The target was translation initiation factor IF-2 from Nostocales, a protein that helps bacterial ribosomes begin protein synthesis. The sequence used may represent a single domain, and the binding site lay along a loop and its flanking helices.

Target sequence: MGFADLSIAEIATDYSVPVEKVLSLCDKLLIAYKNPKTRLALEDAKAIISQILSERQPEGTNNSVGETEVT

The binder was a 124-residue nanobody (VHH), starting from: QVQLQESGGGLVQAGGSLRLSCTTSGFTDSSGISSWFRQAPGEEREFVGAINSSGTTTDYADSVKGRFTISRDNAKNTFYLQMNSLKTEDTAVYYCAKLLSGSRRRDPSYYDYWGQGTQVTVSS

Modelled complex:
């Protein structure tokens, strides 16, 4: 797969999230799409992926080094 | 075939309020970004604000924040611009527009569909 030209559906598959999750992130970030086949600019895809990865790490984990928001 | 039509423009005194509507037809997909732009004589088209398809996220130009509100009614295929505390510098032709893909919502050259414009004149 290439990083420069991902569709909403490809992001959902690659990161094991429902398509609806990727659509909701587009809504939150004011990224326009027509359907799940819409291809996203690299910057938009990166923003969505960063948000997906950020949500996998619970915030508020106390002061533990090495298992916090890095992943 | 998508068509956009603005309504609600007119003459209003400074400090007053006005509500613009943009009705879309021929468009069954609720996705995309719906936006308002304005253009004063001799100036380029200026971004006013944008709303996502669900109505949950908005963006506004700094010059209108706190005074203008964008909303939508998807059952009526209509989105709105509520303009409060109007100033003479708000005088312009207001256009509604649709961006079908991407995030370049503040750049008019990326928009796919435009209405014909409605005049708003704010008198002192």
């Amino acid at each position: 797969m290439g990083f420069a030209d991902l569709s909403i559906a490809e992001i959902a598959t690659d990161y094991s999230v429902p398509v609806e999750k990727v659509l909701s992130l587009c809504d939150k970030l004011l990224i326009a799409y027509k359907n799940p086949k819409t291809r996203l600019a690299l910057e938009d895809a990166k923003a969505i992926i960063s948000q997906i990865l950020s949500e996998r790490q619970p915030e508020g984990t106390n002061n533990s080094v090495g298992e916090t928001e890095v992943t | 075939q998508v068509q956009l039509q603005e309504s609600g423009g007119g003459l209003v005194q400074a400090g007053g309020s006005l509500r613009l509507s943009c009705t879309t037809s021929g468009f069954t997909d609720s996705s995309g970004i719906s936006s308002w732009f304005r253009q004063a004589p001799g100036e380029e088209r200026e971004f006013v604000g944008a709303i996502n398809s669900s109505g949950t996220t908005t963006d506004y130009a700094d010059s209108v924040k706190g005074r203008f509100t964008i909303s939508r009614d998807n059952a009526k295929n209509t989105f709105y611009l509520q303009m409060n505390s109007l100033k003479t510098e708000d005088t312009a032709v207001y256009y509604c527009a649709k961006l079908l893909s991407g995030s370049r919502r503040r750049d008019p050259s990326y928009y796919d569909y435009w209405g014909q414009g409605t005049q708003v004149t704010v008198s002192s």

The structures and outcomes here came from structure prediction, so effects on binding are presumably sensible estimates rather than measurements. Numbering is sequential along each chain, not by an antibody scheme, and residues belong to the binder unless assigned to the target.

All three binding loops contributed at the start. In CDR1, Ser31 lay against target Tyr33 and hydrogen-bonded to its backbone, while Ile33 covered target Leu30 and Ala32. In CDR2, Asn52 and Thr57 bonded to the backbone of target Asp27. In CDR3, Leu100 and Gly102 made main-chain hydrogen bonds with target Tyr33 and Ala32, respectively, Ser103 touched target Ile31 and bonded to target Asp44, and Leu99 and Arg105 added packing.

## Round 1: Ser31Leu/Leu100Trp

Ser31Leu/Leu100Trp underperformed the starting design in silico, so that design remained the template, the best so far. Leu31 rested on target Tyr33 and Lys34 but had no hydroxyl to keep serine's hydrogen bond. Trp100 met target Lys34 and lost the main-chain bond to target Tyr33. Trading these bonds for packing was probably a poor exchange.

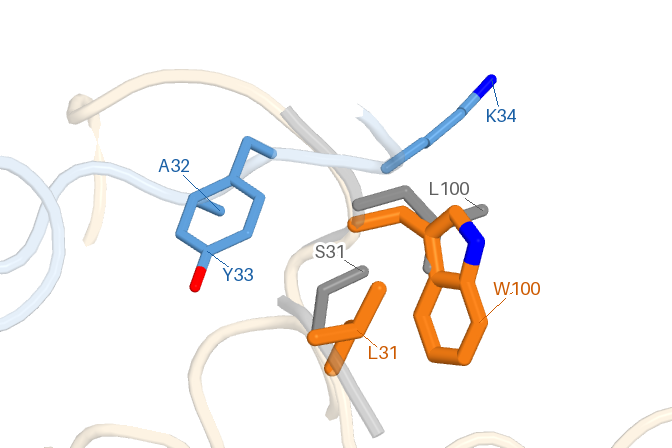
Leu100Trp and Ser31Leu near target Ala32, Tyr33 and Lys34, with old side chains gray, new ones orange and target residues blue. Only one of the repeated predictions is pictured each time, with dashes for its possible hydrogen bonds; the text counts only contacts that most of the models share.

## Round 2: Leu99Trp/Arg105Leu

Leu99Trp/Arg105Leu also underperformed. Leu99 had sat on target Ala32 and Arg105 on target Leu30, but the variant could not be placed with confidence. Tryptophan may have been too bulky, although the two changes could not be separated.

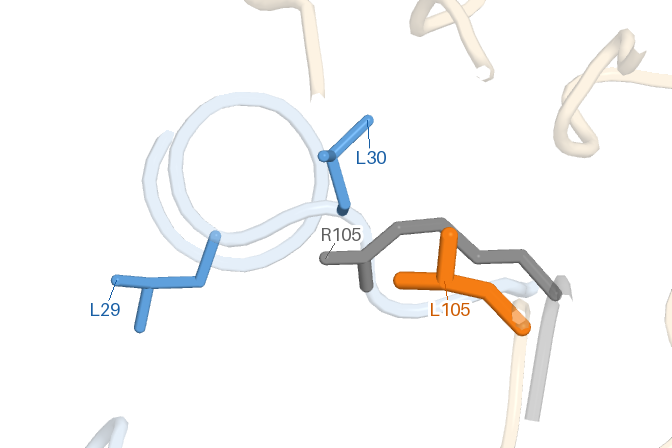
Arg105Leu beside target Leu29 and Leu30.

## Round 3: Ser101Arg/Arg106Lys

Ser101Arg/Arg106Lys outperformed the template in silico and replaced it. Ser101 had only grazed target Ala32, Tyr33 and Thr38, whereas the longer arginine settled against that threonine. Elsewhere, Ser31 stopped packing against target Tyr33. Neither residue at 106 made a lasting contact, so arginine's reach at 101 was a plausible explanation, though untested alone.

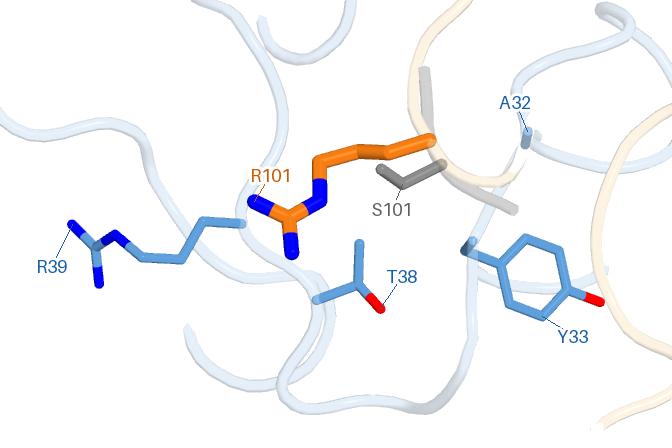
Ser101Arg with target Ala32, Tyr33, Thr38 and Arg39.

## Round 4: Ser31Val

The single change Ser31Val outperformed the new template and was carried forward. Serine by now leaned on target Lys34, and valine did the same, while Ser103 lost its packing against target Ile31. A small branched hydrocarbon may have better suited the aliphatic stem of the lysine.

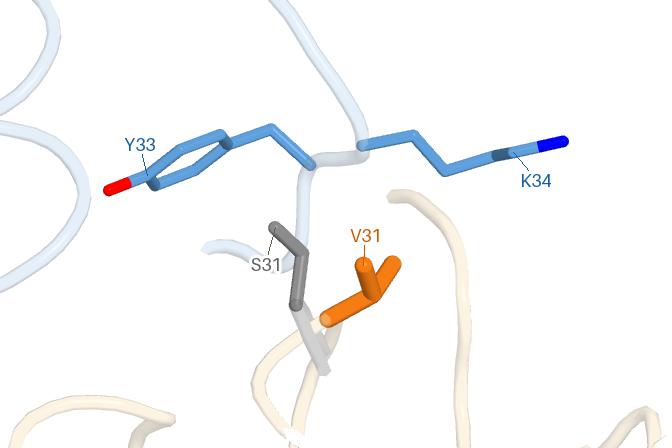
Ser31Val beside target Tyr33 and Lys34.

## Round 5: Thr57Val/Arg105Ala

Thr57Val/Arg105Ala underperformed by a wide margin. Valine stayed against target Leu30 but lost threonine's bond to the target Asp27 backbone, and Ala105 exchanged arginine's packing on target Leu30 for a main-chain bond. New contacts appeared elsewhere, but Asn52 let go of target Asp27, and Arg101 of target Thr38 and Arg39, suggesting an unfavorable shift across the interface.

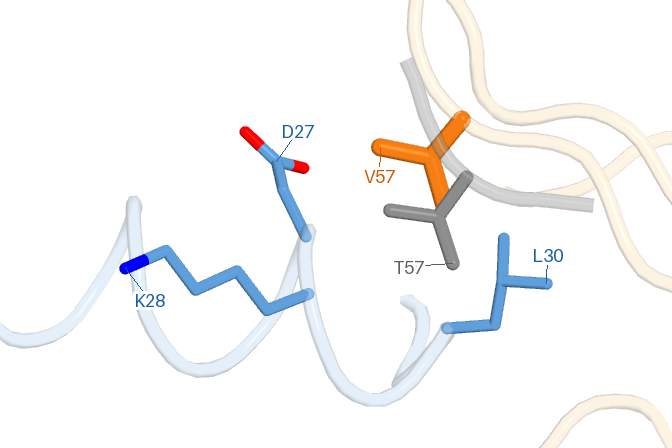
Thr57Val with target Asp27, Lys28 and Leu30.

## Round 6: Val31Ile/Gly102Arg

With Val31Ile/Gly102Arg, the design heavily underperformed in silico. Val31 had touched target Lys34 and Gly102 had paired with the backbone of target Ala32, but no reliable arrangement emerged afterward. Glycine lets backbones approach closely, so arginine may not have fitted, though isoleucine could also have contributed.

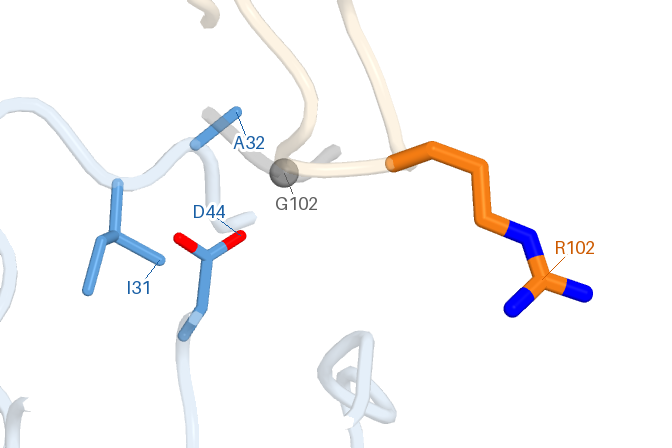
Gly102Arg near target Ile31, Ala32 and Asp44.

## Round 7: Asp59Gly/Arg104Ala

Asp59Gly/Arg104Ala greatly underperformed the template. Position 59 in CDR2 only brushed target Leu30 before and after. Alanine at 104 removed a CDR3 salt bridge to Glu43 on a target helix, and Arg101 slipped off target Thr38. The missing charge pair seemed the likelier cause.

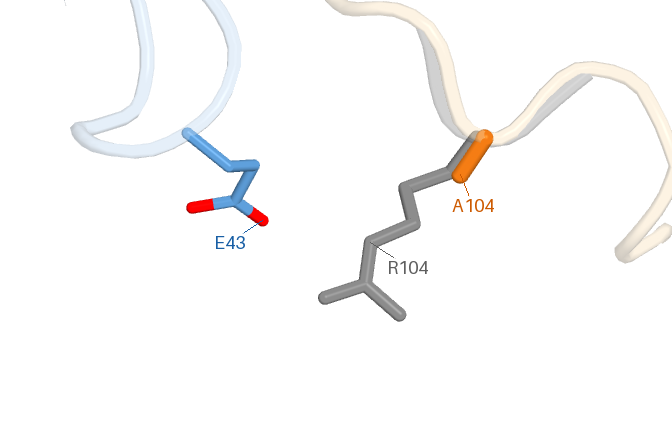
Arg104Ala and target Glu43.

## Round 8: Ile51Leu/Arg104Tyr

Ile51Leu/Arg104Tyr likewise underperformed severely, and its placement on the target was uncertain. Ile51 in CDR2 had scarcely reached target Leu30, whereas Arg104 had paired with target Glu43. Neutral tyrosine could not supply that salt bridge, which may explain the result, although Leu51 might also have disturbed its loop.

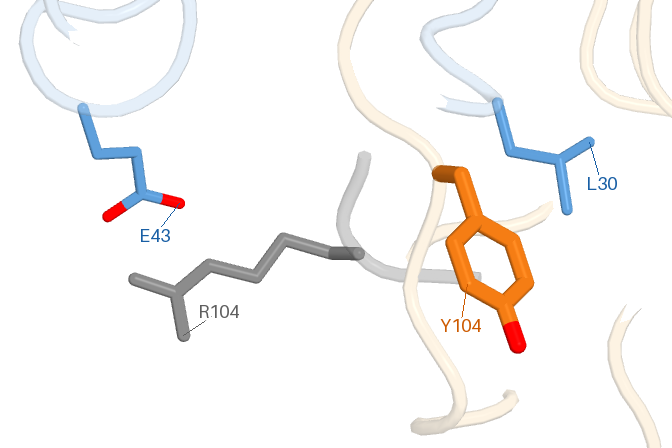
Arg104Tyr, laid onto the earlier design's pose, with target Leu30 and Glu43.

## Round 9: Val31Leu/Asp59Glu

Val31Leu/Asp59Glu underperformed in silico. Leucine made only glancing contact with target Lys34, where valine had packed, and Glu59 remained peripheral. Arg105 gained a bond to the target Leu30 backbone, but bonds from Gly32 to target Tyr33 and from Ser103 to target Asp44 disappeared. Leucine may have been too long for position 31, though neither round containing it tested it alone.

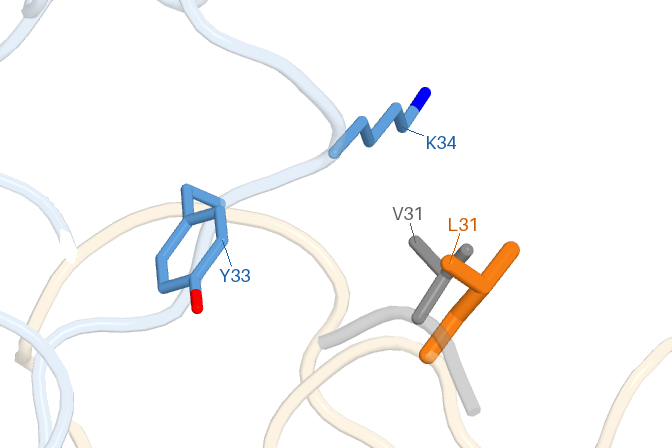
Val31Leu beside target Tyr33 and Lys34.

## Round 10: Asn52Tyr/Leu100Glu

The pair Asn52Tyr/Leu100Glu underperformed by a long way and gave no trustworthy model of the complex. Asn52 had bonded to the target Asp27 backbone, a geometry that tyrosine would probably struggle to reproduce. Leu100 had rested on target Lys34, and any attraction between glutamate and that lysine was evidently insufficient.

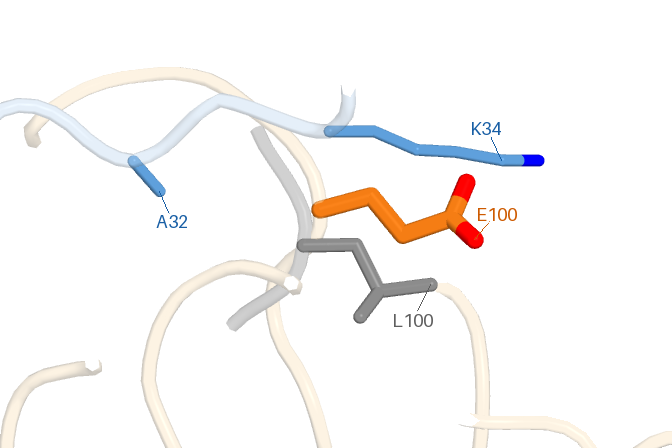
Leu100Glu near target Ala32 and Lys34.

## Round 11: Ile33Arg

Ile33Arg greatly underperformed the template. Arginine still covered target Leu30 and Ala32 and even added a bond to that leucine's backbone. However, CDR3 rearranged: Gly102 switched its main-chain bond from target Ala32 to target Ala41, and Arg101 lost target Thr38 and Arg39. A long, charged residue on this hydrophobic patch apparently displaced the neighboring loop.

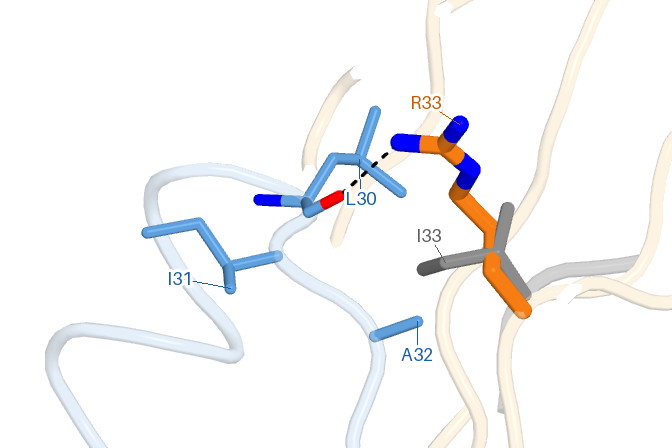
Ile33Arg with target Leu30, Ile31 and Ala32.

## Round 12: Thr57Val

On its own, Thr57Val roughly matched the template in silico and was not adopted. Valine gave up the bond to the target Asp27 backbone, kept target Leu30 and added packing against target Lys28. The hydroxyl thus looked dispensable, implicating Arg105Ala, alone or in combination, in the large setback of round 5.

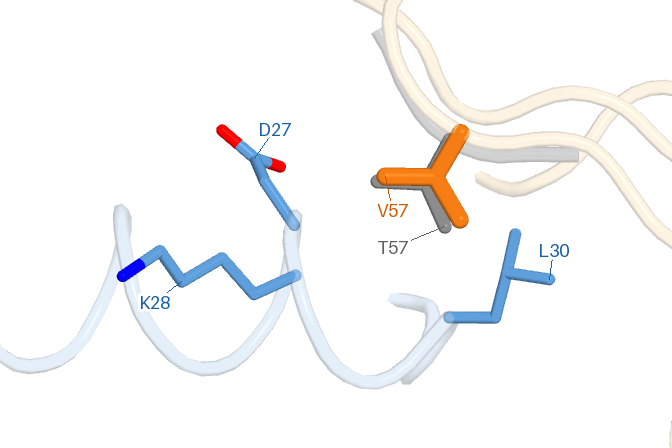
Thr57Val beside target Asp27, Lys28 and Leu30.

## Round 13: Leu100Val

Leu100Val underperformed the template. Both residues lay against target Lys34, but Gly32 lost its main-chain bond with target Tyr33, while Ser103 regained target Ile31. Valine branches close to the backbone, which may have nudged the adjacent CDR1.

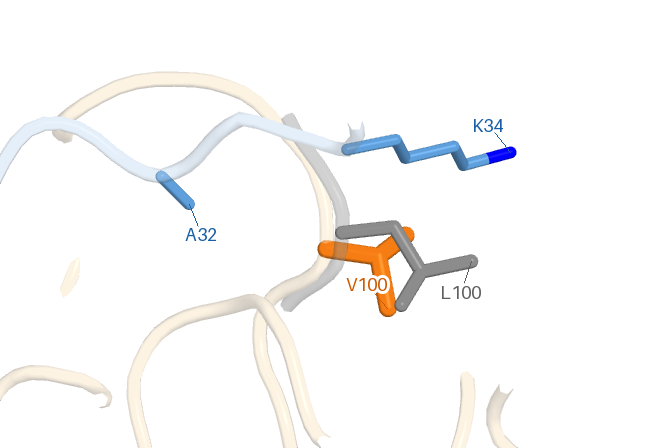
Leu100Val near target Ala32 and Lys34.

## Round 14: Leu99Ser

Leu99Ser underperformed heavily in silico. Leucine had covered target Ala32, which the small, polar serine hardly reached, and Arg101 lost its contacts with target Thr38 and Arg39. Leu99 probably helped support CDR3 as well as supplying hydrophobic surface.

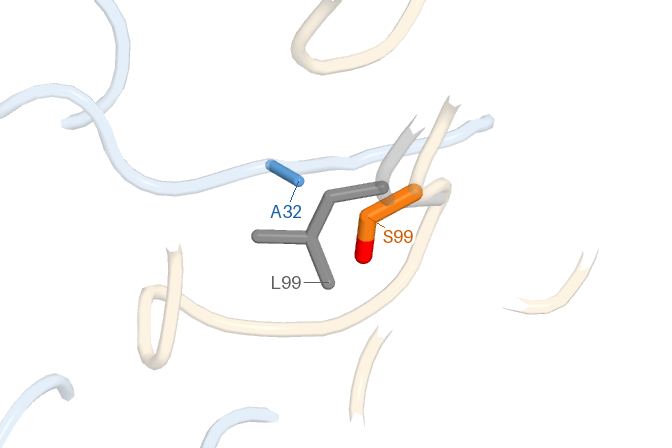
Leu99Ser and target Ala32.

## Round 15: Ile33Phe

Ile33Phe also underperformed by a wide margin. Isoleucine had fitted over target Leu30 and Ala32, whereas the aromatic variant found no convincing position on the target. Together with Ile33Arg, this suggested that size and shape mattered here, and that hydrophobicity alone was not enough.

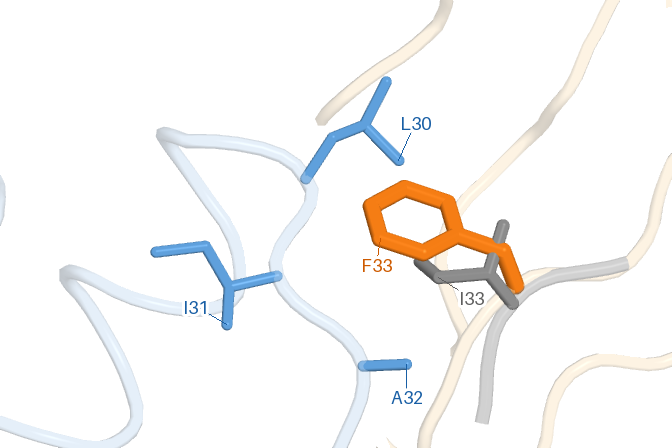
Ile33Phe, laid onto the earlier design's pose, with target Leu30, Ile31 and Ala32.

## Round 16: Gly32Ala/Ser54Arg

Gly32Ala/Ser54Arg outperformed the template in silico and took its place. In CDR2, Arg54 formed a salt bridge with target Asp27, which serine had only skimmed. In CDR1, binder Ala32 made little contact, and the main-chain bond to target Tyr33 passed from position 32 to Val31. Asp29 replaced Val31 against target Lys34, forming another salt bridge. These charge pairs plausibly outweighed the loss of Thr57's bond to target Asp27 and Leu99's packing on target Ala32, but neither change could be credited alone.

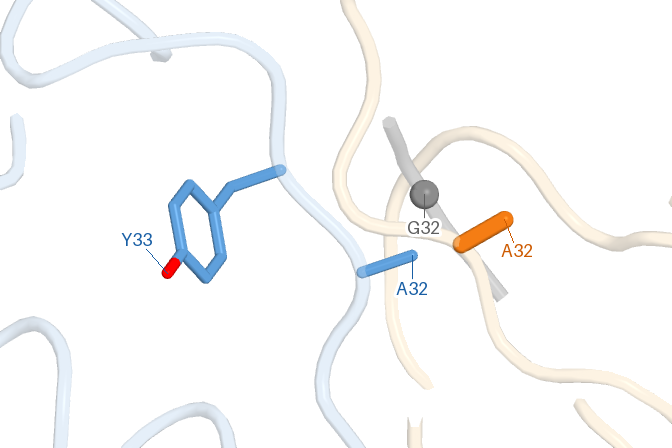
Binder Gly32Ala beside target Ala32 and Tyr33.

## Round 17: Leu100Ser

Leu100Ser performed about level with the template, so leucine stayed. Both residues merely grazed target Ala32 and Tyr33, and Arg54 gained packing against target Asp27. In this template, the side chain at 100 seemed to contribute little.

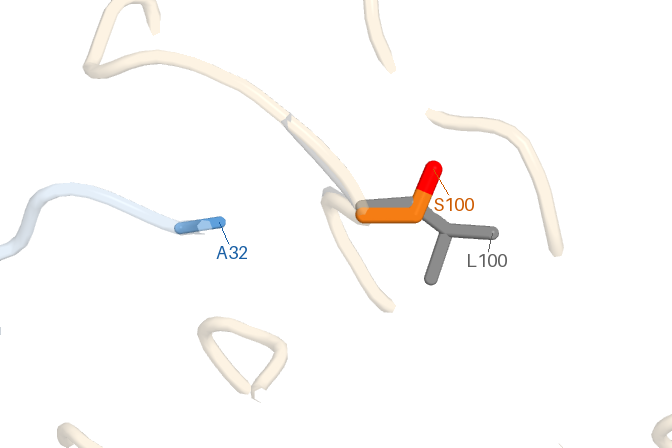
Leu100Ser and target Ala32.

## The final design and the target's preferences

The best design came from round 16 and carried Ser31Val/Gly32Ala/Ser54Arg/Ser101Arg/Arg106Lys. It far outperformed the start in silico, with a confidently predicted interface.

Final sequence: QVQLQESGGGLVQAGGSLRLSCTTSGFTDSVAISSWFRQAPGEEREFVGAINSRGTTTDYADSVKGRFTISRDNAKNTFYLQMNSLKTEDTAVYYCAKLLRGSRRKDPSYYDYWGQGTQVTVSS

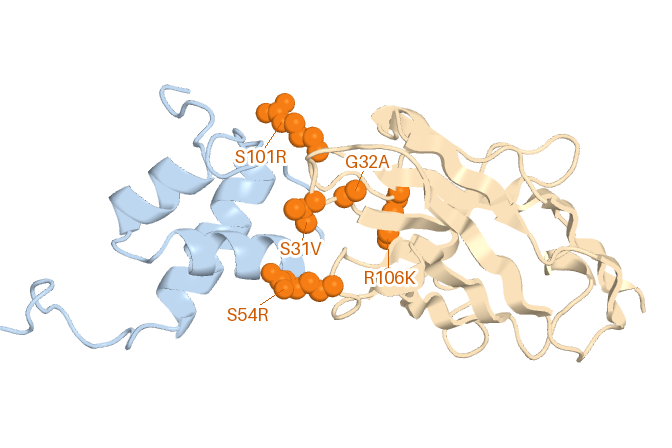
The whole final complex, with the target pale blue, the binder pale orange and side chains that differ from the start as orange spheres.

At the center of the site, the predictions favored compact residues along the target loop. Ile33 covered target Leu30, Ile31 and Ala32, while Val31 and Gly102 paired with the backbone at target Tyr33 and Ala32. Target Leu30 also received Arg105 and Thr57, for which the similarly sized valine had served about as well. Leucine was preferred at 99, although its direct packing was gone by the end.

Around that center, they favored complementary charges: Asp29 for target Lys34, Arg54 for target Asp27 and Arg104 for target Glu43. Hydrogen bonds completed the interface, from Asn52 to the target Asp27 backbone, Thr57 to the target Lys28 backbone, the long Arg101 to the target Arg39 backbone and the small Ser103 to target Asp44.

The predictions argued most directly against arginine or phenylalanine at 33, serine at 99 and, in an earlier template, valine at 100. Paired changes also cautioned, less conclusively, against leucine at 31, bulky residues at 52, 99 or 102, and removing the arginines at 104 and 105.